Designing an antibody against a UPF0033 domain

The antibody Fv covers a strand, a greasy loop and the faces of neighboring helices on a UPF0033 domain-containing protein from unclassified Candidatus Rokubacteria, with charged side chains scattered around the patch. All structures and binding outcomes here come from computation, not from experiment.

Target: MPVMADRKIDCVGLFCPVPILRVRDALRHMQPGQVLEMVSDDPAAPADMQSWAARSGHELVASDRHGPVFRFVVRKSR

Starting design: VH: EVKLEESGGGLVQPGGSMKLSCVASGFSISNRYMNWVRQSPEKGLDWVAEINSNSNVVVTHYAESVKGRFTISRDDSKNSVYLQMNNLRPEDTGIYYCTPLSYPGQYWGQGTLVTVSA VL: DVVMTQTPLSLPVSLGDQASISCRSSQSLLYENGSNSLHWFLQKPGQSPKLLIYKVSNLASGVPERFSGSGSGTDFTLKISRVEAEDLGVYFCSQTLQLHPTFGGGTKLEIK

Here is the predicted structure of the unmutated complex.
């Protein structure tokens, strides 16, 4: 089920940890409850995003794969 | 068919101003961070400026050497990125590339030459 | 910023030679997931830089197997097993451990 995002960022072709740094940067300028979608083709991204979400306290709403591309949906908690 | 075309470079005297343009084709810049990177024989490659993806909040970052003098901007309806350069110095001389700094091929244009010389 | 130092600055070779290029970073490029955020680019004459190797040892699409990368932490090496004419140009290492990359000064691979 697609989750409608308030912002989307494209991190295809970016290597760890840059996709996570971009997510942090984007969330800094969003309001609690808002949703960010990020896509990445780095094979490390799913594990990195789960670890980061656990540490940051933001909600990883979706983590799925579309071919070589991973899609993440993050809700800003605070 | 992915292409980035930089333009607007040329010869300028120290203290002068110049605006660079970059037009992307074959992909959309709307969800991407866009960057300027420059290359000179003496300094090699160095990152210059970044602008966030299209949103209500514009976020920019600059290399310390250009803060206060350069301004990056974007116009997603034209699939374009710009760099306004003021108070130019000889050390700003180089080939300026526009790029999202991402795969495939790390989409880089051919660059536009900026020469700052008396 | 992370300083990237390449050696040699110029590497004259004959076609068919093995070539080796070194890159050293001022701090470890090891990320918490165990990977190193070190990449190599090739800039052929009159062209912009193109990605050659990412995360130390992974060949970018279309890059021939004669290229290889190795290293960890602060010391990294690019090797070409048998240099061909199409390999000539300037090689750069780059780090992306930080949000904005820094680049090595380049190594020019050229014919003797």
């Amino acid at each position: 089920m697609p989750v409608m995002a308030d912002r989307k960022i494209d991190c295809v072709g970016l290597f760890c940890p840059v996709p996570i740094l971009r997510v942090r940067d984007a969330l800094r300028h969003m309001q609690p409850g808002q949703v960010l979608e990020m896509v990445s083709d780095d094979p490390a991204a799913p594990a990195d995003m789960q670890s980061w979400a656990a540490r940051s306290g933001h909600e990883l709403v979706a983590s799925d794969r579309h071919g070589p591309v991973f899609r993440f949906v993050v809700r800003k908690s605070r | 068919e992915v292409k980035l075309e930089e333009s607007g470079g040329g010869l300028v005297q120290p203290g002068g101003s110049m605006k660079l343009s970059c037009v992307a084709s074959g992909f959309s810049i709307s969800n991407r961070y866009m960057n300027w990177v420059r290359q000179s024989p003496e300094k090699g490659l160095d990152w210059v400026a970044e602008i966030n993806s299209n949103s209500n909040v514009v976020v920019t970052h600059y290399a310390e050497s250009v803060k206060g003098r350069f301004t990056i901007s974007r116009d997603d309806s034209k699939n374009s990125v710009y760099l306004q350069m003021n108070n130019l110095r000889p050390e700003d001389t180089g080939i300026y590339y526009c790029t999202p700094l991402s795969y495939p091929g790390q989409y880089w244009g051919q660059g536009t030459l900026v020469t700052v010389s008396a | 910023d992370v300083v990237m130092t390449q050696t040699p600055l110029s590497l004259p070779v004959s076609l068919g030679d093995q070539a080796s290029i070194s890159c050293r970073s001022s701090q470890s490029l090891l990320y918490e997931n165990g990977s190193n955020s070190l990449h190599w680019f090739l800039q052929k004459p009159g062209q912009s830089p193109k990605l050659l190797i990412y995360k130390v040892s992974n060949l970018a699409s279309g890059v021939p197997e004669r290229f290889s990368g190795s290293g960890s932490g602060t010391d990294f090496t690019l090797k070409i097993s048998r240099v061909e004419a199409e390999d000539l140009g300037v090689y750069f290492c780059s780090q992306t451990l930080q949000l904005h990359p820094t680049f090595g000064g380049g190594t020019k691979l050229e014919i003797k």

Numbering runs sequentially along each chain. Binder residues are marked HC (heavy) or LC (light), and unmarked residues are the target's. Each round alters the parent, the best design so far.

Q: What do HC Y103→R and LC H39→D do?

A: Predicted binding is weaker. In CDR-H3, the arginine keeps the backbone hydrogen bond to G13 and adds contact with F15 and a salt bridge to D41. The aspartate, however, loses the histidine's packing against F15, which may outweigh those gains.

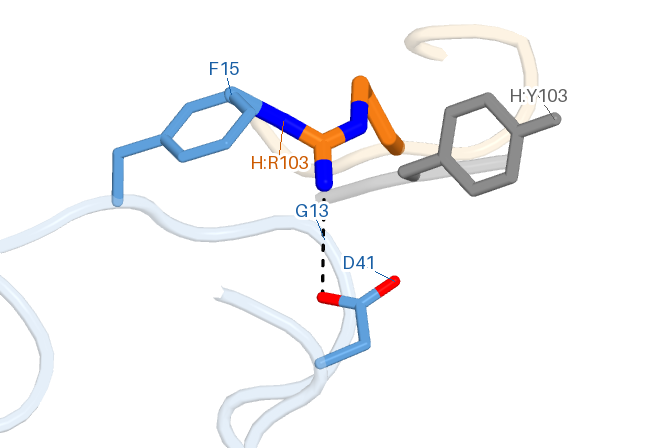
HC Y103→R near G13, F15 and D41, with the old side chain gray, the new one orange and target residues blue. Each close-up shows one of several predicted models, with close polar atoms joined by dashes; the text goes by what most predictions agree on, which may be fewer bonds.

Q: How do HC S102→T and LC E32→K fare?

A: Predicted affinity rises, and both are kept. The threonine lies against G13 and L14, as the serine did. In CDR-L1, the lysine trades a salt bridge with R55 for a like-charge encounter, and packing against D48 passes from LC N33, which also loses its hydrogen bond, to LC Y31. These contacts do not readily explain the gain.

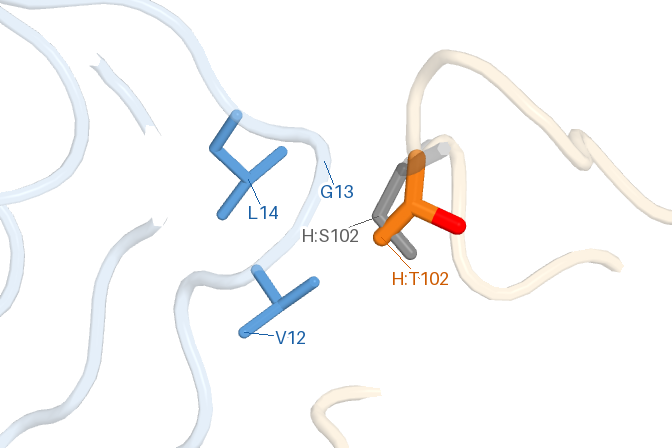
HC S102→T beside V12, G13 and L14.

Q: What follows from HC L101→T?

A: The design falls far behind in the prediction. This CDR-H3 leucine only grazes L14, yet the variant cannot be placed reliably on the target. So light a contact leaves the drop unexplained.

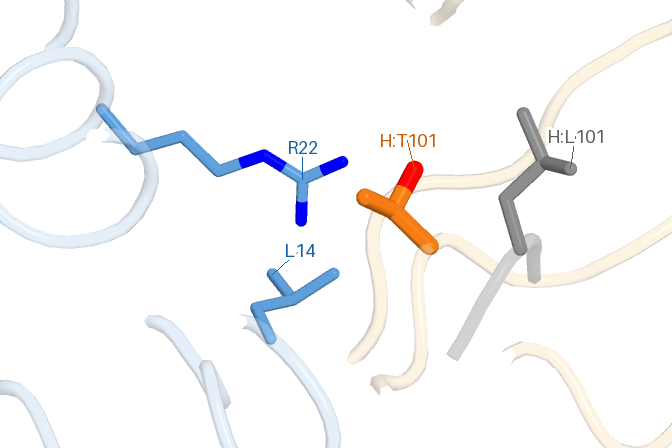
HC L101→T laid onto the parent's pose, with L14 and R22.

Q: What about LC S37→T?

A: Predicted binding is essentially unchanged, and the parent stays. Both small CDR-L1 side chains just brush C16 and P17, so the extra methyl appears to add little.

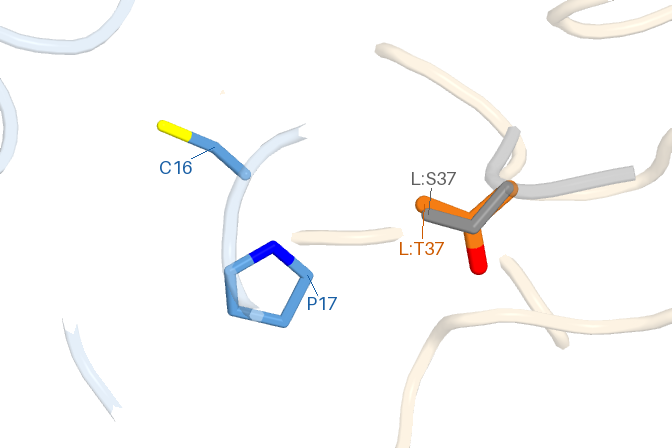
LC S37→T beside C16 and P17.

Q: Where do HC V58→S and HC L101→I lead?

A: The variant scores below the parent in predicted binding. HC 58 makes no lasting contact in either form, isoleucine skims L14 as leucine did, and HC H61 gains contact with D25. The cause is not evident.

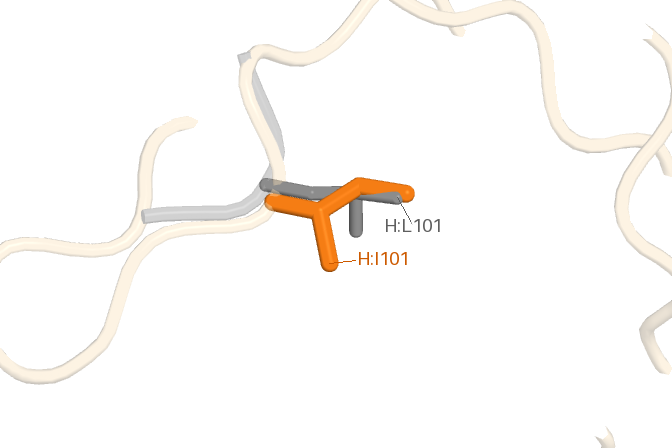
Close-up of HC L101→I.

Q: What does LC Y31→S do?

A: Predicted affinity falls. The CDR-L1 tyrosine rests on C16, P17 and D48 and hydrogen-bonds to D48, whereas serine hardly reaches C16. Heavy-chain contacts with R7 and K8 also shuffle, but losing a ring that spans nonpolar and acidic surface is the likely cost.

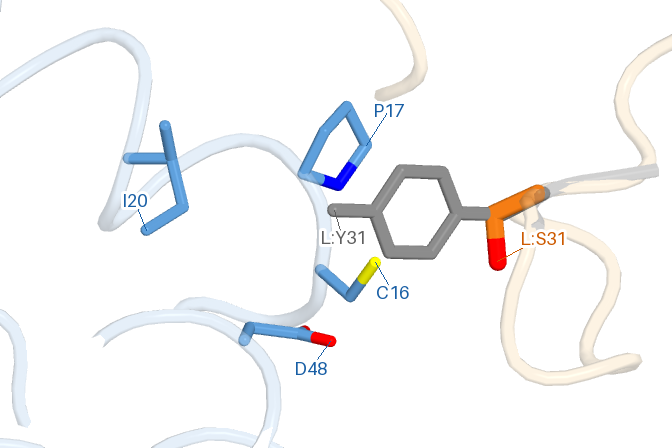
LC Y31→S with C16, P17, I20 and D48.

Q: How do HC Y33→W, HC P104→T and LC Y31→L fare together?

A: This is expected to be a much weaker binder. Tryptophan keeps R22 but loses I9, and threonine, like proline, stays at the fringe near G13. Leucine covers C16 and P17 but has no hydroxyl for D48. Other contacts slip too, so no single substitution can be blamed.

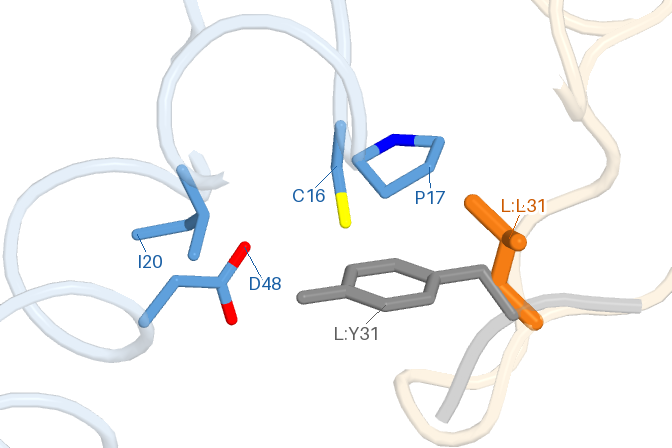
LC Y31→L with C16, P17, I20 and D48.

Q: What happens with HC S55→T, HC L101→T and LC S37→T?

A: The design comes out ahead in the prediction and becomes the parent. HC T55 settles against R7 and HC T101 against G13 and L14, where their predecessors made only glancing contact. LC T37 remains peripheral. HC N31 gains K8 and I9, and HC R32 bonds to the V12 backbone, though some contacts elsewhere lapse. Since HC L101→T alone was strongly disfavored and LC S37→T neutral, the benefit seems to depend on context.

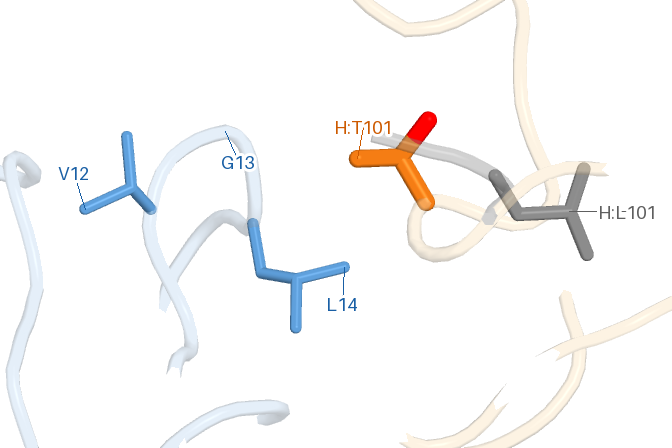
HC L101→T beside V12, G13 and L14.

Q: What comes of HC Y107→H and LC Y31→F?

A: Predicted binding is much weaker. Histidine gives up a faint touch on V12 and G13, and HC Y103 loses its bond to the F15 backbone. Phenylalanine sits on C16 and P17 but no longer meets D48, which again suggests a role for the tyrosine's hydroxyl, though this round does not isolate it.

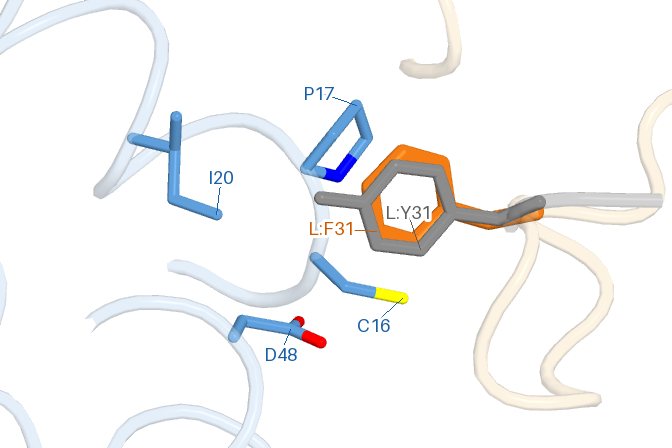
LC Y31→F with C16, P17, I20 and D48.

Q: What about HC S53→A, HC T55→I and LC T96→N?

A: Predicted affinity falls steeply, and no dependable binding arrangement emerges. In the parent, CDR-H2 holds R7 through a hydrogen bond from HC S53 and packing from HC T55, while LC T96 skirts F15 through V18. Removing both hydroxyls near an arginine may contribute.

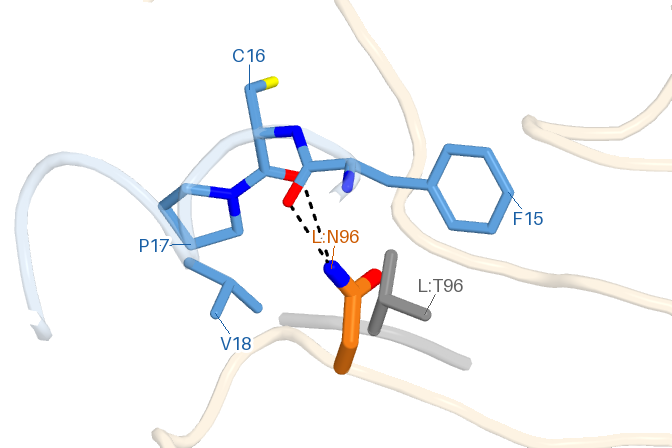
LC T96→N beside F15, C16, P17 and V18.

Q: What do HC E50→R and HC V59→G do?

A: The variant scores far below the parent in predicted binding, with its placement uncertain. The glutamate forms a salt bridge with R22, which arginine would probably repel. Glycine also removes the side chain that leans on H29.

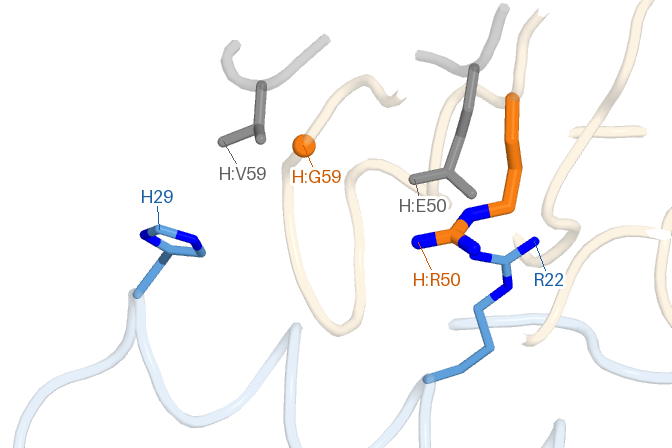
HC E50→R and HC V59→G laid onto the parent's pose, with R22 and H29.

Q: How does HC Y103→I fare?

A: Predicted binding is stronger, and the substitution is carried forward. Tyrosine lies against L14 and F15 and hydrogen-bonds to the G13 and F15 backbone, while isoleucine keeps only the packing on F15. A compact nonpolar side chain may suit that ring, but the contacts alone do not account for the gain.

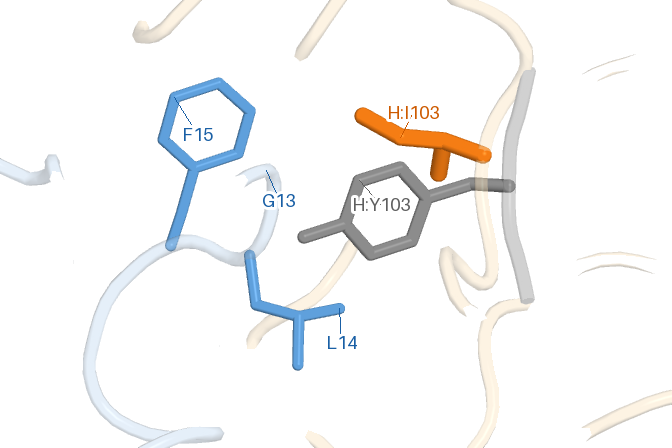
HC Y103→I beside G13, L14 and F15.

Q: What follows from HC N31→E and HC R32→N?

A: The design lands far behind in the prediction, without a trustworthy pose. In the parent, these CDR-H1 residues grip the target's strand: HC N31 contacts K8 and I9 and pairs backbones with D10, while HC R32 forms a salt bridge with D10 and bonds to the V12 backbone. Removing a positive charge and adding a negative one near D10 plausibly disrupts this.

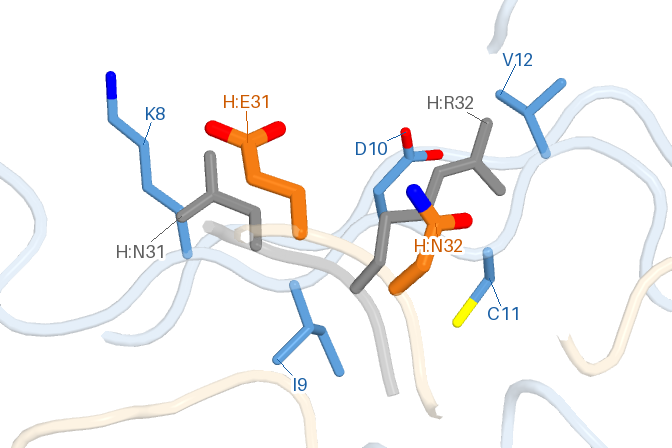
HC N31→E and HC R32→N along K8, I9, D10, C11 and V12.

Q: Where do HC S53→D, LC L97→F and LC L99→T lead?

A: Predicted affinity drops sharply, and the complex cannot be modelled with confidence. The parent's serine bonds to R7, and in CDR-L3, LC L97 grazes P17 while LC L99 nestles against L21 and R22. Threonine may cover that helix less well, but the three effects cannot be separated.

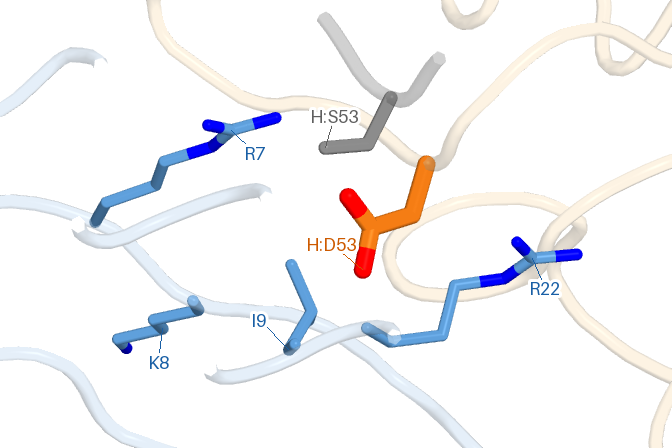
HC S53→D laid onto the parent's pose, with R7, K8, I9 and R22.

Q: What happens with HC Y107→R, LC Y31→L and LC L99→F?

A: A much weaker binder is expected, again with no reliable placement. HC Y107 only brushes V12 in the parent. The likelier costs are losing the LC Y31 bond to D48 and changing the shape that fits against L21 and R22.

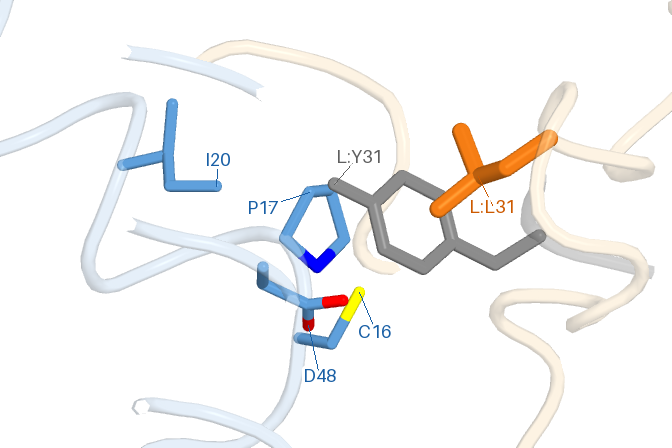
LC Y31→L with C16, P17, I20 and D48.

Q: What comes of HC N52→T and LC N58→D?

A: Predicted binding is far weaker. Threonine skims R7, as asparagine did, and also D25. LC 58 stays clear of the target, and HC Y33 gains I9. Nothing in these contacts explains so large a loss.

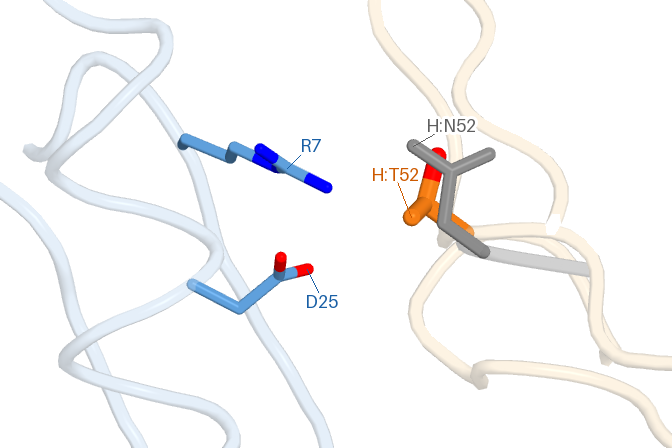
HC N52→T near R7 and D25.

Q: What does HC P100→V do?

A: Predicted affinity falls a long way. Valine loses the proline's slight contact with L14, and hydrogen bonds from HC Y33 to D25 and HC S53 to R7 vanish, despite new contacts with K8 and I9. The rigid proline may shape CDR-H3 and so help seat the heavy chain.

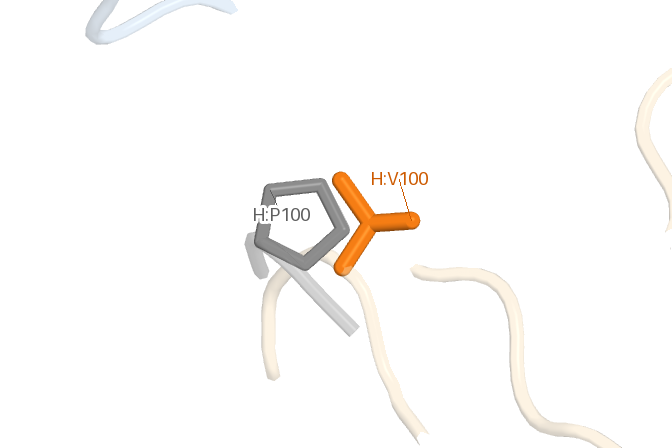
Close-up of HC P100→V.

Q: How do HC R32→K and LC Y54→K fare?

A: The variant is about level in the prediction, so the parent stays. HC K32 preserves the D10 salt bridge but not the V12 bond, suggesting that charge matters most there. In the framework, LC K54 lies against F15 as tyrosine did, presumably through its long carbon chain.

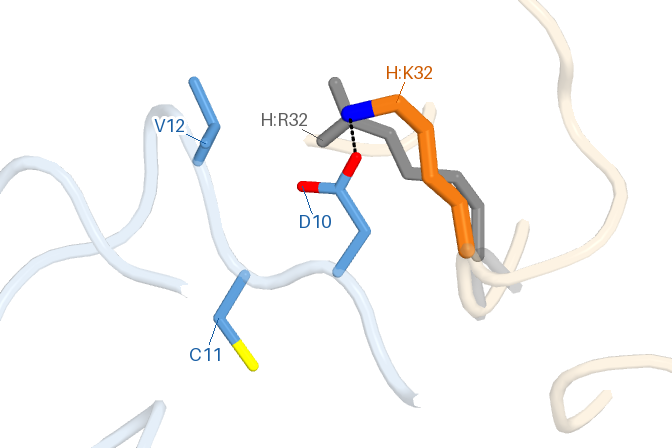
HC R32→K beside D10, C11 and V12.

The best design carries HC S55→T, HC L101→T, HC S102→T, HC Y103→I, LC E32→K and LC S37→T. Its predicted binding is far stronger than the starting design's, and its interface is modelled with confidence.

Final design: VH: EVKLEESGGGLVQPGGSMKLSCVASGFSISNRYMNWVRQSPEKGLDWVAEINSNTNVVVTHYAESVKGRFTISRDDSKNSVYLQMNNLRPEDTGIYYCTPTTIPGQYWGQGTLVTVSA VL: DVVMTQTPLSLPVSLGDQASISCRSSQSLLYKNGSNTLHWFLQKPGQSPKLLIYKVSNLASGVPERFSGSGSGTDFTLKISRVEAEDLGVYFCSQTLQLHPTFGGGTKLEIK

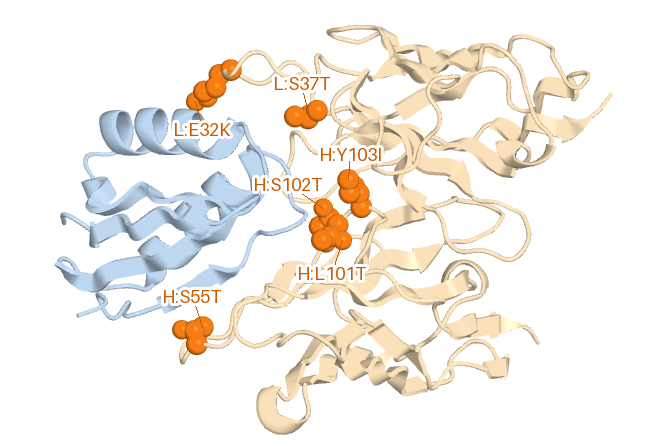
The final complex, with the target pale blue, the binder pale orange and side chains that differ from the start as orange spheres.

The predictions favor a binder that surrounds F15 with packing side chains, here HC I103, LC H39, LC Y54 and LC K55, the last also pairing with D42. They favor tyrosine at LC 31 to span C16, P17 and D48, and proline at HC 100. Evidence from combined substitutions points to a positive charge at HC 32 for D10, an acid at HC 50 for R22, small hydroxyl-bearing residues at HC 53 and HC 55 for R7, and aliphatic cover from LC L99 on L21 and HC V59 on H29. HC Y33 completes the helix contact at R22 and D25.

The same predictions argue against shrinking LC Y31, removing the charge partners of D10 and R22, or treating lightly contacting residues as free to change. Threonine at HC 101 is favored only in combination, and an added salt bridge is no guarantee of stronger predicted binding.